# Antibody variants against an Asp23/Gls24 family protein

The target is an Asp23/Gls24 family envelope stress response protein from Mycoplasmatota.

Target sequence, possibly a single domain: MTIQEIKTIFIDTLSATTGIVKLENPVLDIDIDKVSKDNEEKPLEDYISVTEMNGGYSFVIAVTLLEGVSAKFISSQLFKQLSLVLRKKKIKLINLTIIFKGVTK

Starting antibody Fv, numbered sequentially along each chain: VH: EVQLVESGGGLVQPGGSLKLSCAASGFTVGYNNINWVRQAPGKGLEWVARINAFLKASDTYYADSVKDRFTISRDDSKNTAYLQMNNLKTEDTAVYYCARGRSPGGNSFSYWGQGTLVTVSS VL: QTVVTQEPSLTVSPGGTVTLTCGSSTGAVTTKNDANWVQQKPGQAPRGLIGSRNTRVSGTPARFSGSLLGGKAALTLSGVQPEDEAEYYCLLRHSGVWVFGGGTKLTVL

Folding the sequences together gives this model.
């Protein structure tokens, strides 16, 4: 399974998770103006950091949540859902890091 | 494999309304930016509206010529995007196409439907 | 109001090379404008050729290439074929909205 296919599975899981309204760049750029100007130009796959190791995958993402949604609840639900989907494809989830950039109405 | 099919065009009087559909197959409509583009008879292409993917907050954008009259939307259960057109004018007469980009949330016009004709005439 | 300008008409011989340009009334075209190129033949729906990453759409022949040249977006056809006779539109993104050029009618003689 290619890195691109893994990212597609992850985007599907994110899109099905109620309360996540935006995927954002997970890296804090030293030049924030360049990051802000380019955010809408890039496809969603570019915002997913994936590392393959020890027969599994680690992910880093950044998200904006809907106001009133618990970050702890979202983290638990996303980890459970991603673990289930990957296990059905015989893929190990090594780690999931979620950066919470903000909330929106 | 990727397919977009427009429907809902027809003849309408000035001041009337129509709702166009863009049915998607071979991909999930909510993962992609979806655009409406129109072409008046014998004229060039004109961009009309865009709805961004779910994970780009489903933000909407409109050309000035249609702002406040047209509304783009999406229904995920039907895998379909829509263009609600109100207060139609004769200059809105065109073939209406929907298009999507190459990648989820990307800004390109890679895949196009075959179009649906809207005629606004007395 | 942004205007995107293309040559109205160009002629090229089979096997020749031609470059179509796409300029903006707001200033020099940059990568931030996400230039796209679209082909349309008479009686047909438009077809995407090149996306904002200078990436050919699947099925776009290698003789088509996109670039930035002299403050404009450019589409270069090298080794033009008779079937390349069509209208070519560019479109540029400005502040979240897209603007099409008027189109270039390419005649292959």
């Amino acid at each position: 399974m290619t890195i691109q296919e893994i990212k597609t599975i992850f985007i599907d899981t994110l899109s099905a998770t109620t309360g996540i309204v935006k995927l954002e760049n997970p890296v804090l750029d030293i030049d924030i103006d360049k990051v802000s100007k380019d955010n809408e130009e890039k496809p969603l796959e570019d915002y997913i950091s994936v590392t393959e190791m020890n027969g599994g995958y680690s992910f880093v993402i950044a998200v904006t949540l809907l106001e009133g949604v618990s970050a702890k609840f979202i983290s638990s639900q996303l980890f459970k859902q991603l673990s289930l989907v990957l296990r059905k494809k015989k893929i190990k989830l090594i780690n999931l890091t979620i950066i919470f950039k903000g909330v929106t109405k | 494999e990727v397919q977009l099919v427009e429907s809902g065009g027809g003849l309408v009087q000035p001041g009337g309304s129509l709702k166009l559909s863009c049915a998607a197959s071979g991909f999930t409509v909510g993962y992609n930016n979806i655009n409406w583009v129109r072409q008046a008879p014998g004229k060039g292409l004109e961009w009309v509206a865009r709805i961004n993917a779910f994970l780009k907050a489903s933000d909407t954008y409109y050309a000035d010529s249609v702002k406040d009259r047209f509304t783009i939307s999406r229904d995920d259960s039907k895998n379909t995007a829509y263009l609600q057109m109100n207060n139609l004018k004769t200059e809105d007469t065109a073939v209406y196409y929907c298009a999507r980009g190459r990648s989820p949330g990307g800004n390109s016009f890679s895949y196009w439907g075959q179009g649906t004709l809207v005629t606004v005439s007395s | 109001q942004t205007v995107v300008t293309q040559e109205p008409s160009l002629t090229v011989s089979p096997g020749g090379t031609v470059t179509l340009t796409c300029g903006s009334s707001t200033g020099a075209v940059t990568t931030k404008n996400d230039a796209n190129w679209v082909q349309q033949k008479p009686g047909q729906a438009p077809r995407g050729l090149i996306g904002s990453r200078n990436t050919r759409v699947s099925g776009t022949p290698a003789r088509f290439s996109g670039s930035l040249l002299g403050g404009k977006a450019a589409l270069t056809l090298s080794g033009v074929q008779p079937e390349d006779e069509a209208e070519y539109y560019c479109l540029l993104r400005h502040s979240g909205v897209w603007v099409f050029g008027g189109g270039t009618k390419l005649t292959v003689l």

Nothing here is measured: every structure and every effect on binding is a computed prediction.

## CDR-L1 and CDR-H2

Problem: Does light-chain p.Lys32Ser, in CDR-L1, make the starting antibody a weaker predicted binder?

Solution: Yes, far weaker. The lysine only grazes target Asp38, yet the serine mutant cannot be placed reliably on the target. So slight a contact does not explain the loss. The starting design remains the parent, the best design so far.

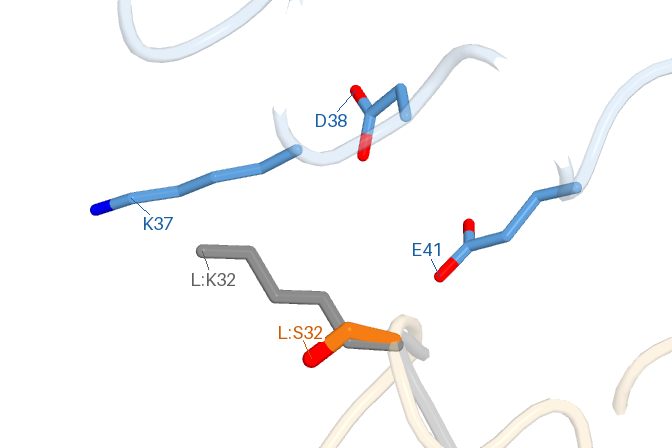
Light-chain p.Lys32Ser overlaid on the parent's pose, with the old side chain gray, the new one orange, and target Lys37, Asp38 and Glu41 blue. Each close-up shows one of several predicted models, with close polar atoms joined by dashes; the description keeps to bonds found in a majority of the models.

Problem: Assume heavy-chain p.Phe54Lys is introduced in CDR-H2. Is binding predicted to drop?

Solution: No, it is predicted to rise sharply. Phenylalanine merely brushes target Ser15 and Val21, whereas lysine hydrogen-bonds to the Ser15 backbone. A flexible donor probably suits this helix better than an underused ring. This mutant becomes the parent.

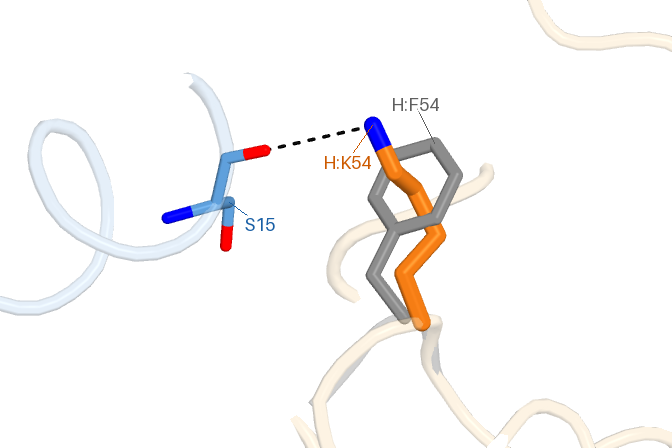
Heavy-chain p.Phe54Lys beside target Ser15.

Problem: What does heavy-chain p.Leu55Gln, in CDR-H2, do to the modelled strength of the complex?

Solution: It weakens it greatly. Leucine rests against target Leu14, Ser15 and Leu44, while its backbone hydrogen-bonds to that of target Leu23. Glutamine gives no dependable binding mode, plausibly because a polar amide suits this largely hydrophobic patch poorly. Leucine stays.

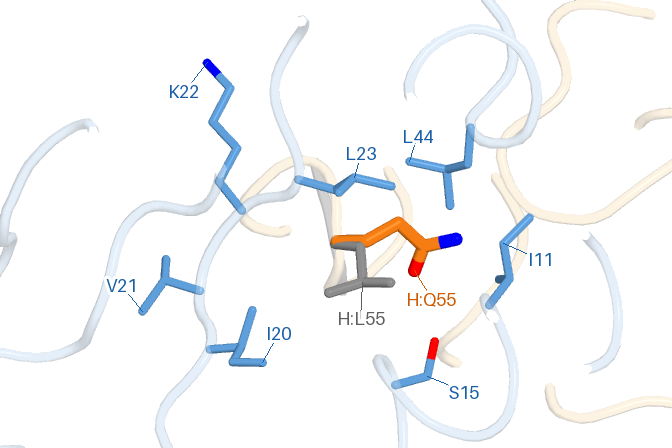
Heavy-chain p.Leu55Gln overlaid on the parent's pose, near target Ser15, Leu23 and Leu44.

Problem: Will heavy-chain p.Leu55Ile let the antibody engage the target more strongly?

Solution: No, much less strongly, by prediction. Leucine's packing and backbone bond give way to an uncertain placement. Isoleucine is similarly hydrophobic but branches nearer the backbone, which suggests that shape matters too. The parent is kept.

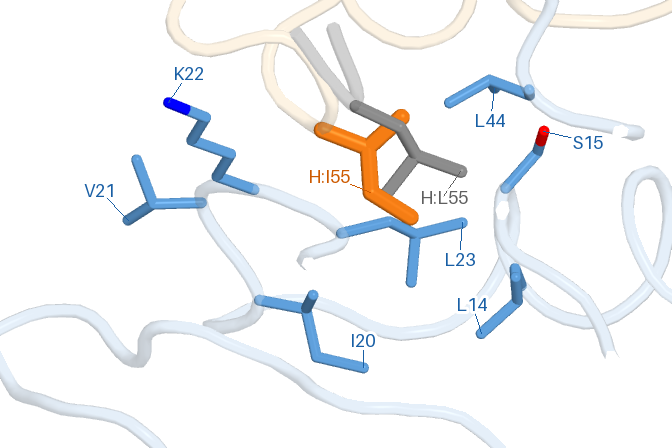
Heavy-chain p.Leu55Ile among target Leu14, Ser15, Leu23 and Leu44.

## CDR-H3 and the light-chain loops

Problem: How would you characterise the predicted effect of heavy-chain p.Gly106Ala, in CDR-H3?

Solution: Favourable: computed binding improves. Both residues touch target Pro43 only lightly. Elsewhere, target Glu41 switches its salt bridge from light-chain Arg93 to heavy-chain Arg50. Alanine may steady the loop by restricting its backbone, though the contacts alone do not settle the cause. This mutant becomes the parent.

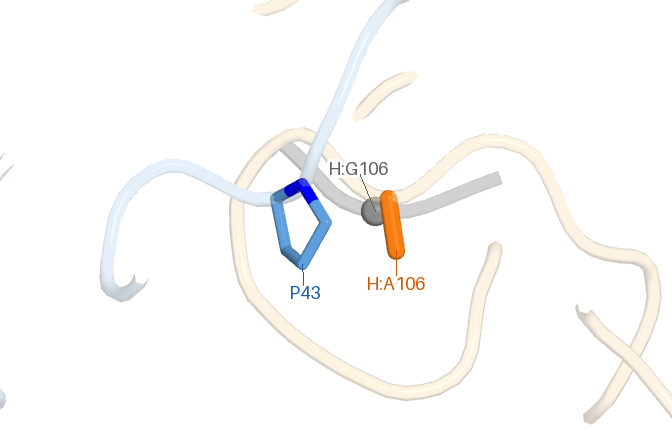
Heavy-chain p.Gly106Ala beside target Pro43.

Problem: Consider light-chain p.Arg93Tyr, in CDR-L3. Does it raise, lower or preserve predicted binding?

Solution: It lowers it. In this parent, arginine hydrogen-bonds to the backbone of target Asn39. Tyrosine instead lies against target Glu41, and heavy-chain Asn107 loses a hydrogen bond to that glutamate. This acidic stretch probably prefers a positive neighbour. Arginine stays.

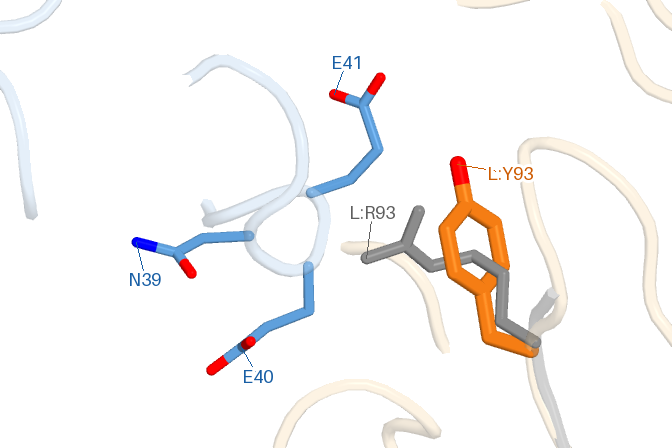
Light-chain p.Arg93Tyr with target Asn39, Glu40 and Glu41.

Problem: Does light-chain p.Ala35Pro, in CDR-L1, make the antibody a weaker binder?

Solution: No, predicted binding is essentially unchanged. Neither residue keeps a contact with the target, which may explain the tolerance. A salt bridge appears between light-chain Arg53 and target Asp46 without evident benefit. The replacement is not carried forward.

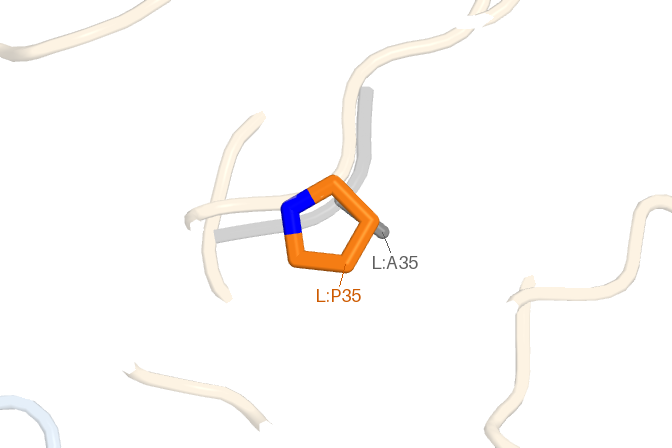
Light-chain p.Ala35Pro, with no target residue near enough to draw.

Problem: Assume heavy-chain p.Ser103Gly is introduced in CDR-H3. Is binding predicted to drop?

Solution: Yes, it is predicted to drop steeply. Serine hydrogen-bonds to target Glu45, while glycine makes no lasting contact. Losing the hydroxyl probably deprives the carboxylate of a partner, and glycine may also loosen the loop. Serine stays.

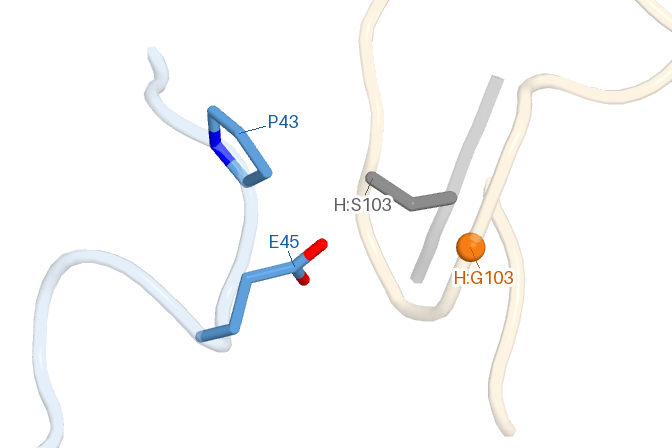
Heavy-chain p.Ser103Gly with target Pro43 and Glu45.

Problem: What does light-chain p.Lys32Ser do to the modelled strength of the current parent's complex?

Solution: Nothing notable. Lysine now lies against target Asp38, which serine only grazes. Heavy-chain Lys56 and Tyr61 gain hydrogen bonds to target Glu40, the former through that glutamate's backbone. These may offset changes at target Glu41, which loses its salt bridge to heavy-chain Arg50 and a hydrogen bond to heavy-chain Asn107, and comes near the like-charged light-chain Asp34. The parent is kept. The same replacement is very costly in the starting design, so its effect seems to depend on context.

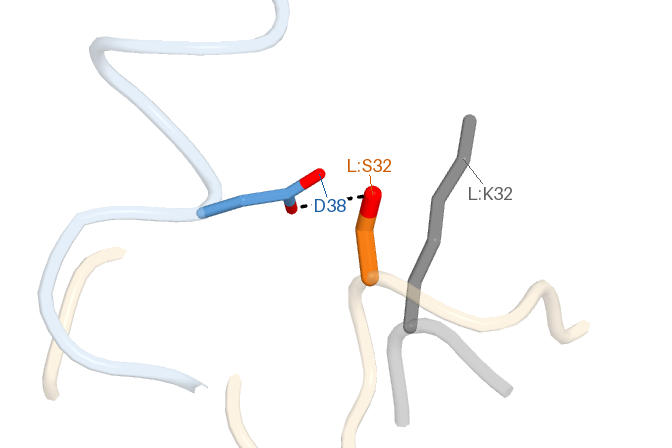
Light-chain p.Lys32Ser beside target Asp38.

## Around target Leu44, Glu41 and Ser15

Problem: Will heavy-chain p.Leu55Tyr let the antibody engage the target more strongly?

Solution: No, it is predicted to engage far less strongly. Leucine fits against target Leu14, Ser15 and Leu44, but the tyrosine mutant finds no convincing orientation. Its ring may be too bulky for a site that also disfavours glutamine and isoleucine. Leucine stays.

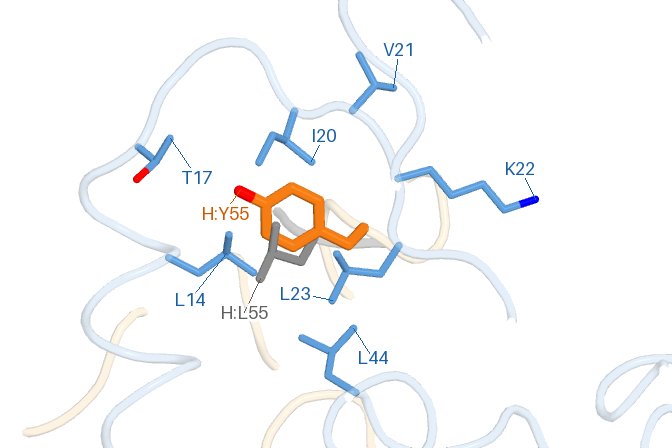
Heavy-chain p.Leu55Tyr among target Leu14, Ile20, Leu23 and Leu44.

Problem: How would you characterise the predicted effect of light-chain p.Arg93Phe?

Solution: Unfavourable: computed binding suffers. Like tyrosine, phenylalanine trades the bond to the target Asn39 backbone for packing against target Glu41, which loses a hydrogen bond to heavy-chain Asn107. Both rings fare alike, suggesting that arginine's charge or hydrogen bonding is what they lack. The parent is kept.

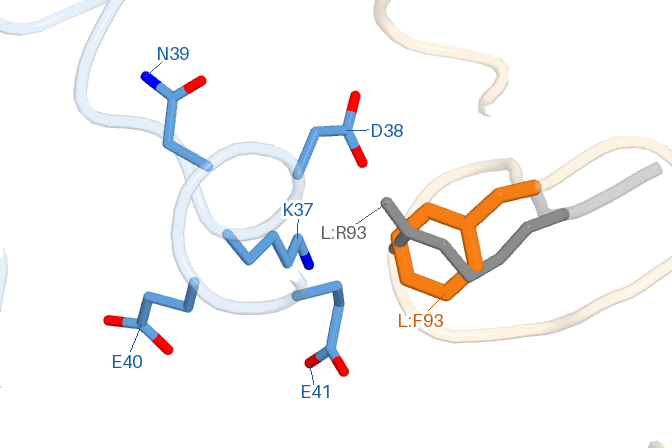
Light-chain p.Arg93Phe beside target Lys37 through Glu41.

Problem: Consider heavy-chain p.Pro104His, in CDR-H3. Does it raise, lower or preserve predicted binding?

Solution: It lowers it. Proline nestles against target Ile11 and Leu44 and shares a backbone hydrogen bond with Leu44. Histidine keeps all this, reaches target Thr8, and hydrogen-bonds to target Asp12 and Glu45. Heavy-chain Lys56 and Tyr61 also gain contacts with target Glu40, while heavy-chain Asn107 loses a bond to target Glu41. The richer contacts do not explain the decline; perhaps proline's rigidity is worth more. Proline stays.

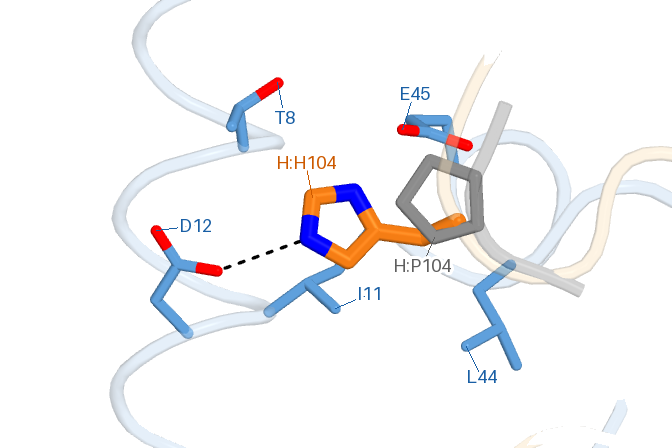
Heavy-chain p.Pro104His with target Thr8, Ile11, Asp12, Leu44 and Glu45.

Problem: Does heavy-chain p.Lys54Leu make the antibody a weaker predicted binder?

Solution: Yes, weaker. The hydrogen bond to the target Ser15 backbone disappears, and leucine only skims target Val21. As with phenylalanine, a nonpolar side chain appears to find little to grip here. Lysine stays.

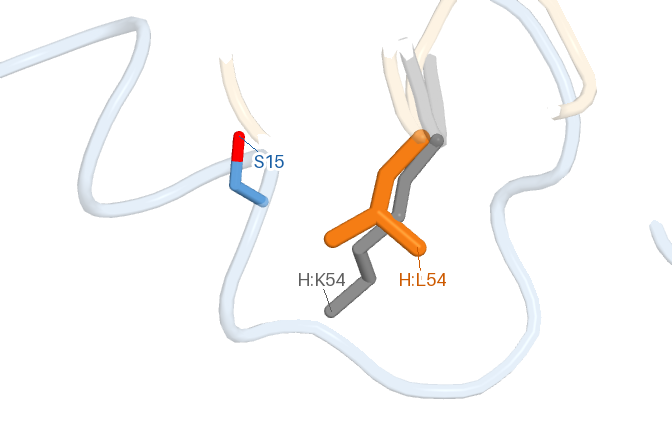
Heavy-chain p.Lys54Leu beside target Ser15.

## CDR-H1, CDR-H3 and CDR-L1

Problem: Assume heavy-chain p.Asn33Arg is introduced in CDR-H1. Is binding predicted to drop?

Solution: Yes, a large drop is predicted. Asparagine has no persistent target contact, yet with arginine the complex cannot be modelled reliably. No lost contact of the asparagine accounts for this, although the longer side chain might crowd the interface. The parent is kept.

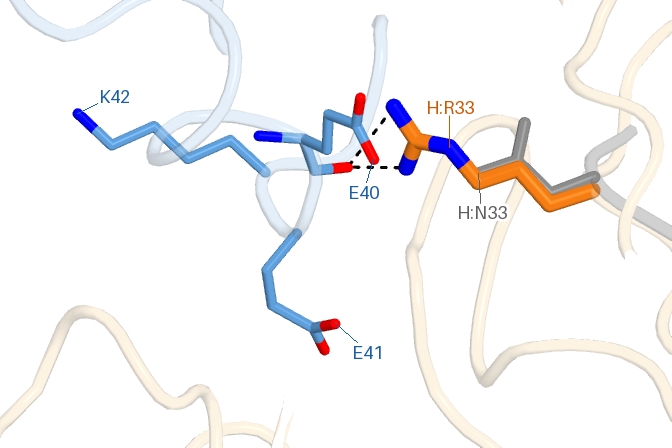
Heavy-chain p.Asn33Arg with target Glu40, Glu41 and Lys42.

Problem: What does heavy-chain p.Gly105Trp, in CDR-H3, do to the modelled strength of the complex?

Solution: It weakens it severely. Glycine sits just within reach of target Lys42, Pro43 and Leu44, and tryptophan leaves the antibody's placement in doubt. The loop probably runs too close to the target to admit an indole ring. Glycine stays.

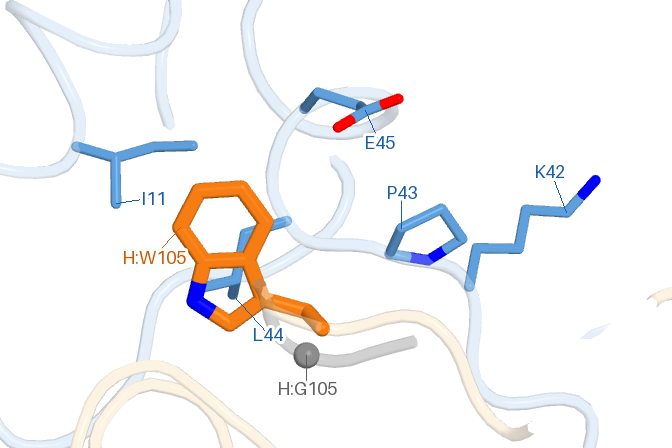
Heavy-chain p.Gly105Trp overlaid on the parent's pose, near target Lys42, Pro43 and Leu44.

Problem: Will heavy-chain p.Asn107Tyr, in CDR-H3, let the antibody engage the target more strongly?

Solution: No, predicted engagement is far weaker. Asparagine sits against target Glu41 and hydrogen-bonds to both its backbone and its side chain, whereas tyrosine hardly meets it. The compact amide seems to offer a geometry that a phenol cannot copy. Asparagine stays.

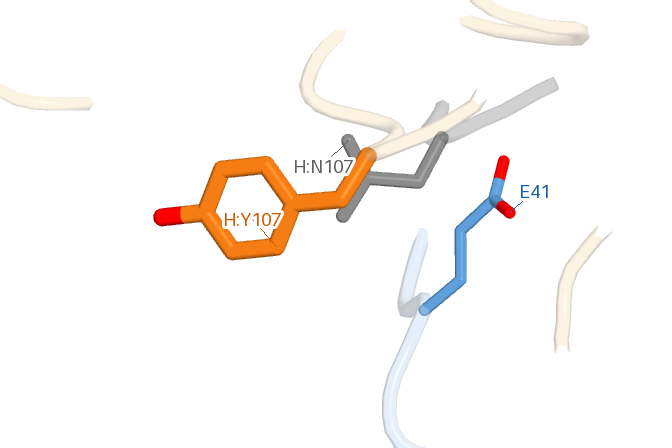
Heavy-chain p.Asn107Tyr beside target Glu41.

Problem: How would you characterise the predicted effect of light-chain p.Lys32His?

Solution: Neutral: computed binding is about the same. Histidine rests against target Asp38 as lysine does. Since this parent also tolerates serine, it does not appear to need a positive charge here. The replacement is not carried forward.

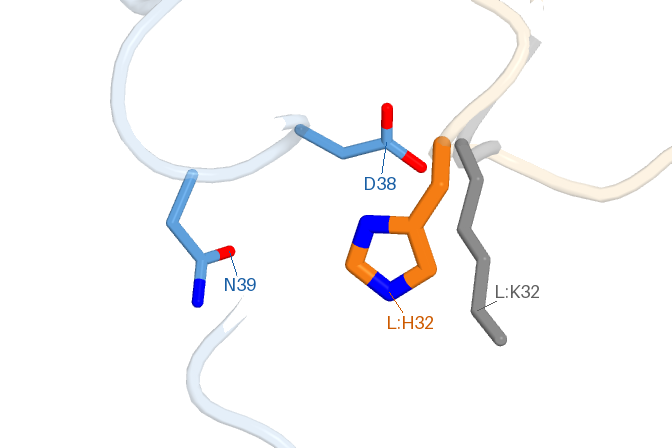
Light-chain p.Lys32His with target Asp38 and Asn39.

Problem: Consider heavy-chain p.Tyr31Asn, in CDR-H1. Does it raise, lower or preserve predicted binding?

Solution: It raises it. Tyrosine leans on target Asp12 and Ser15, while asparagine hydrogen-bonds to both. A small amide probably matches this polar helix surface better, and the gain comes despite heavy-chain Arg50 losing its salt bridge to target Glu41. This replacement is carried forward.

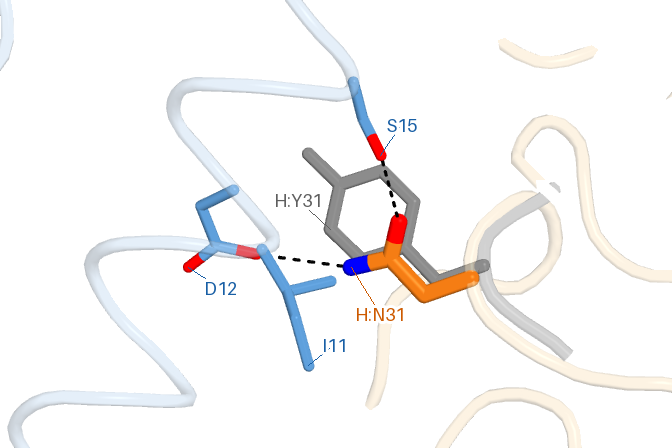
Heavy-chain p.Tyr31Asn with target Ile11, Asp12 and Ser15.

## The whole interface

The best design of the series carries heavy-chain p.Tyr31Asn + p.Phe54Lys + p.Gly106Ala. It is predicted to bind far better than the starting design, and its interface is modelled with confidence.

Its sequence: VH: EVQLVESGGGLVQPGGSLKLSCAASGFTVGNNNINWVRQAPGKGLEWVARINAKLKASDTYYADSVKDRFTISRDDSKNTAYLQMNNLKTEDTAVYYCARGRSPGANSFSYWGQGTLVTVSS VL: QTVVTQEPSLTVSPGGTVTLTCGSSTGAVTTKNDANWVQQKPGQAPRGLIGSRNTRVSGTPARFSGSLLGGKAALTLSGVQPEDEAEYYCLLRHSGVWVFGGGTKLTVL

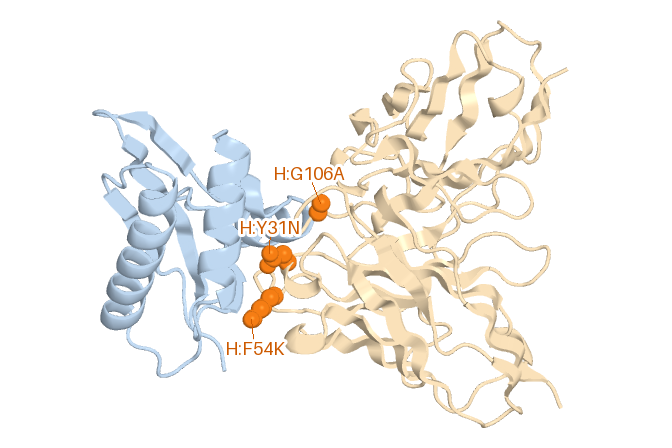
The whole final complex, with the target pale blue, the antibody pale orange and the side chains that differ from the start as orange spheres.

The predictions favour a closely fitted hydrophobic centre. Heavy-chain Leu55 covers target Leu14 and Leu44, and heavy-chain Pro104 covers target Ile11 and Leu44. Backbone hydrogen bonds tie heavy-chain Leu55, Ala57 and Pro104 to target Leu23, Val21 and Leu44 respectively, and heavy-chain Lys56 bonds to the target Lys42 backbone.

Around that centre, they favour hydrogen-bond donors: heavy-chain Asn31 for target Asp12 and Ser15, heavy-chain Lys54 for the target Ser15 backbone, and heavy-chain Ser103 for target Glu45. Near target Glu41, they prefer heavy-chain Asn107 and light-chain Arg93, which forms a salt bridge with it in the final model. Light-chain Lys32 pairs with target Asp38 there, although a closely related parent tolerates serine or histidine. Small residues suit the middle of CDR-H3, namely heavy-chain Gly105 and Ala106.

The predictions argue against replacing heavy-chain Leu55 or Pro104, removing the hydroxyl of heavy-chain Ser103, adding bulk at heavy-chain positions 33 and 105, or putting aromatic or nonpolar side chains where an amide or a basic group can bond to the target.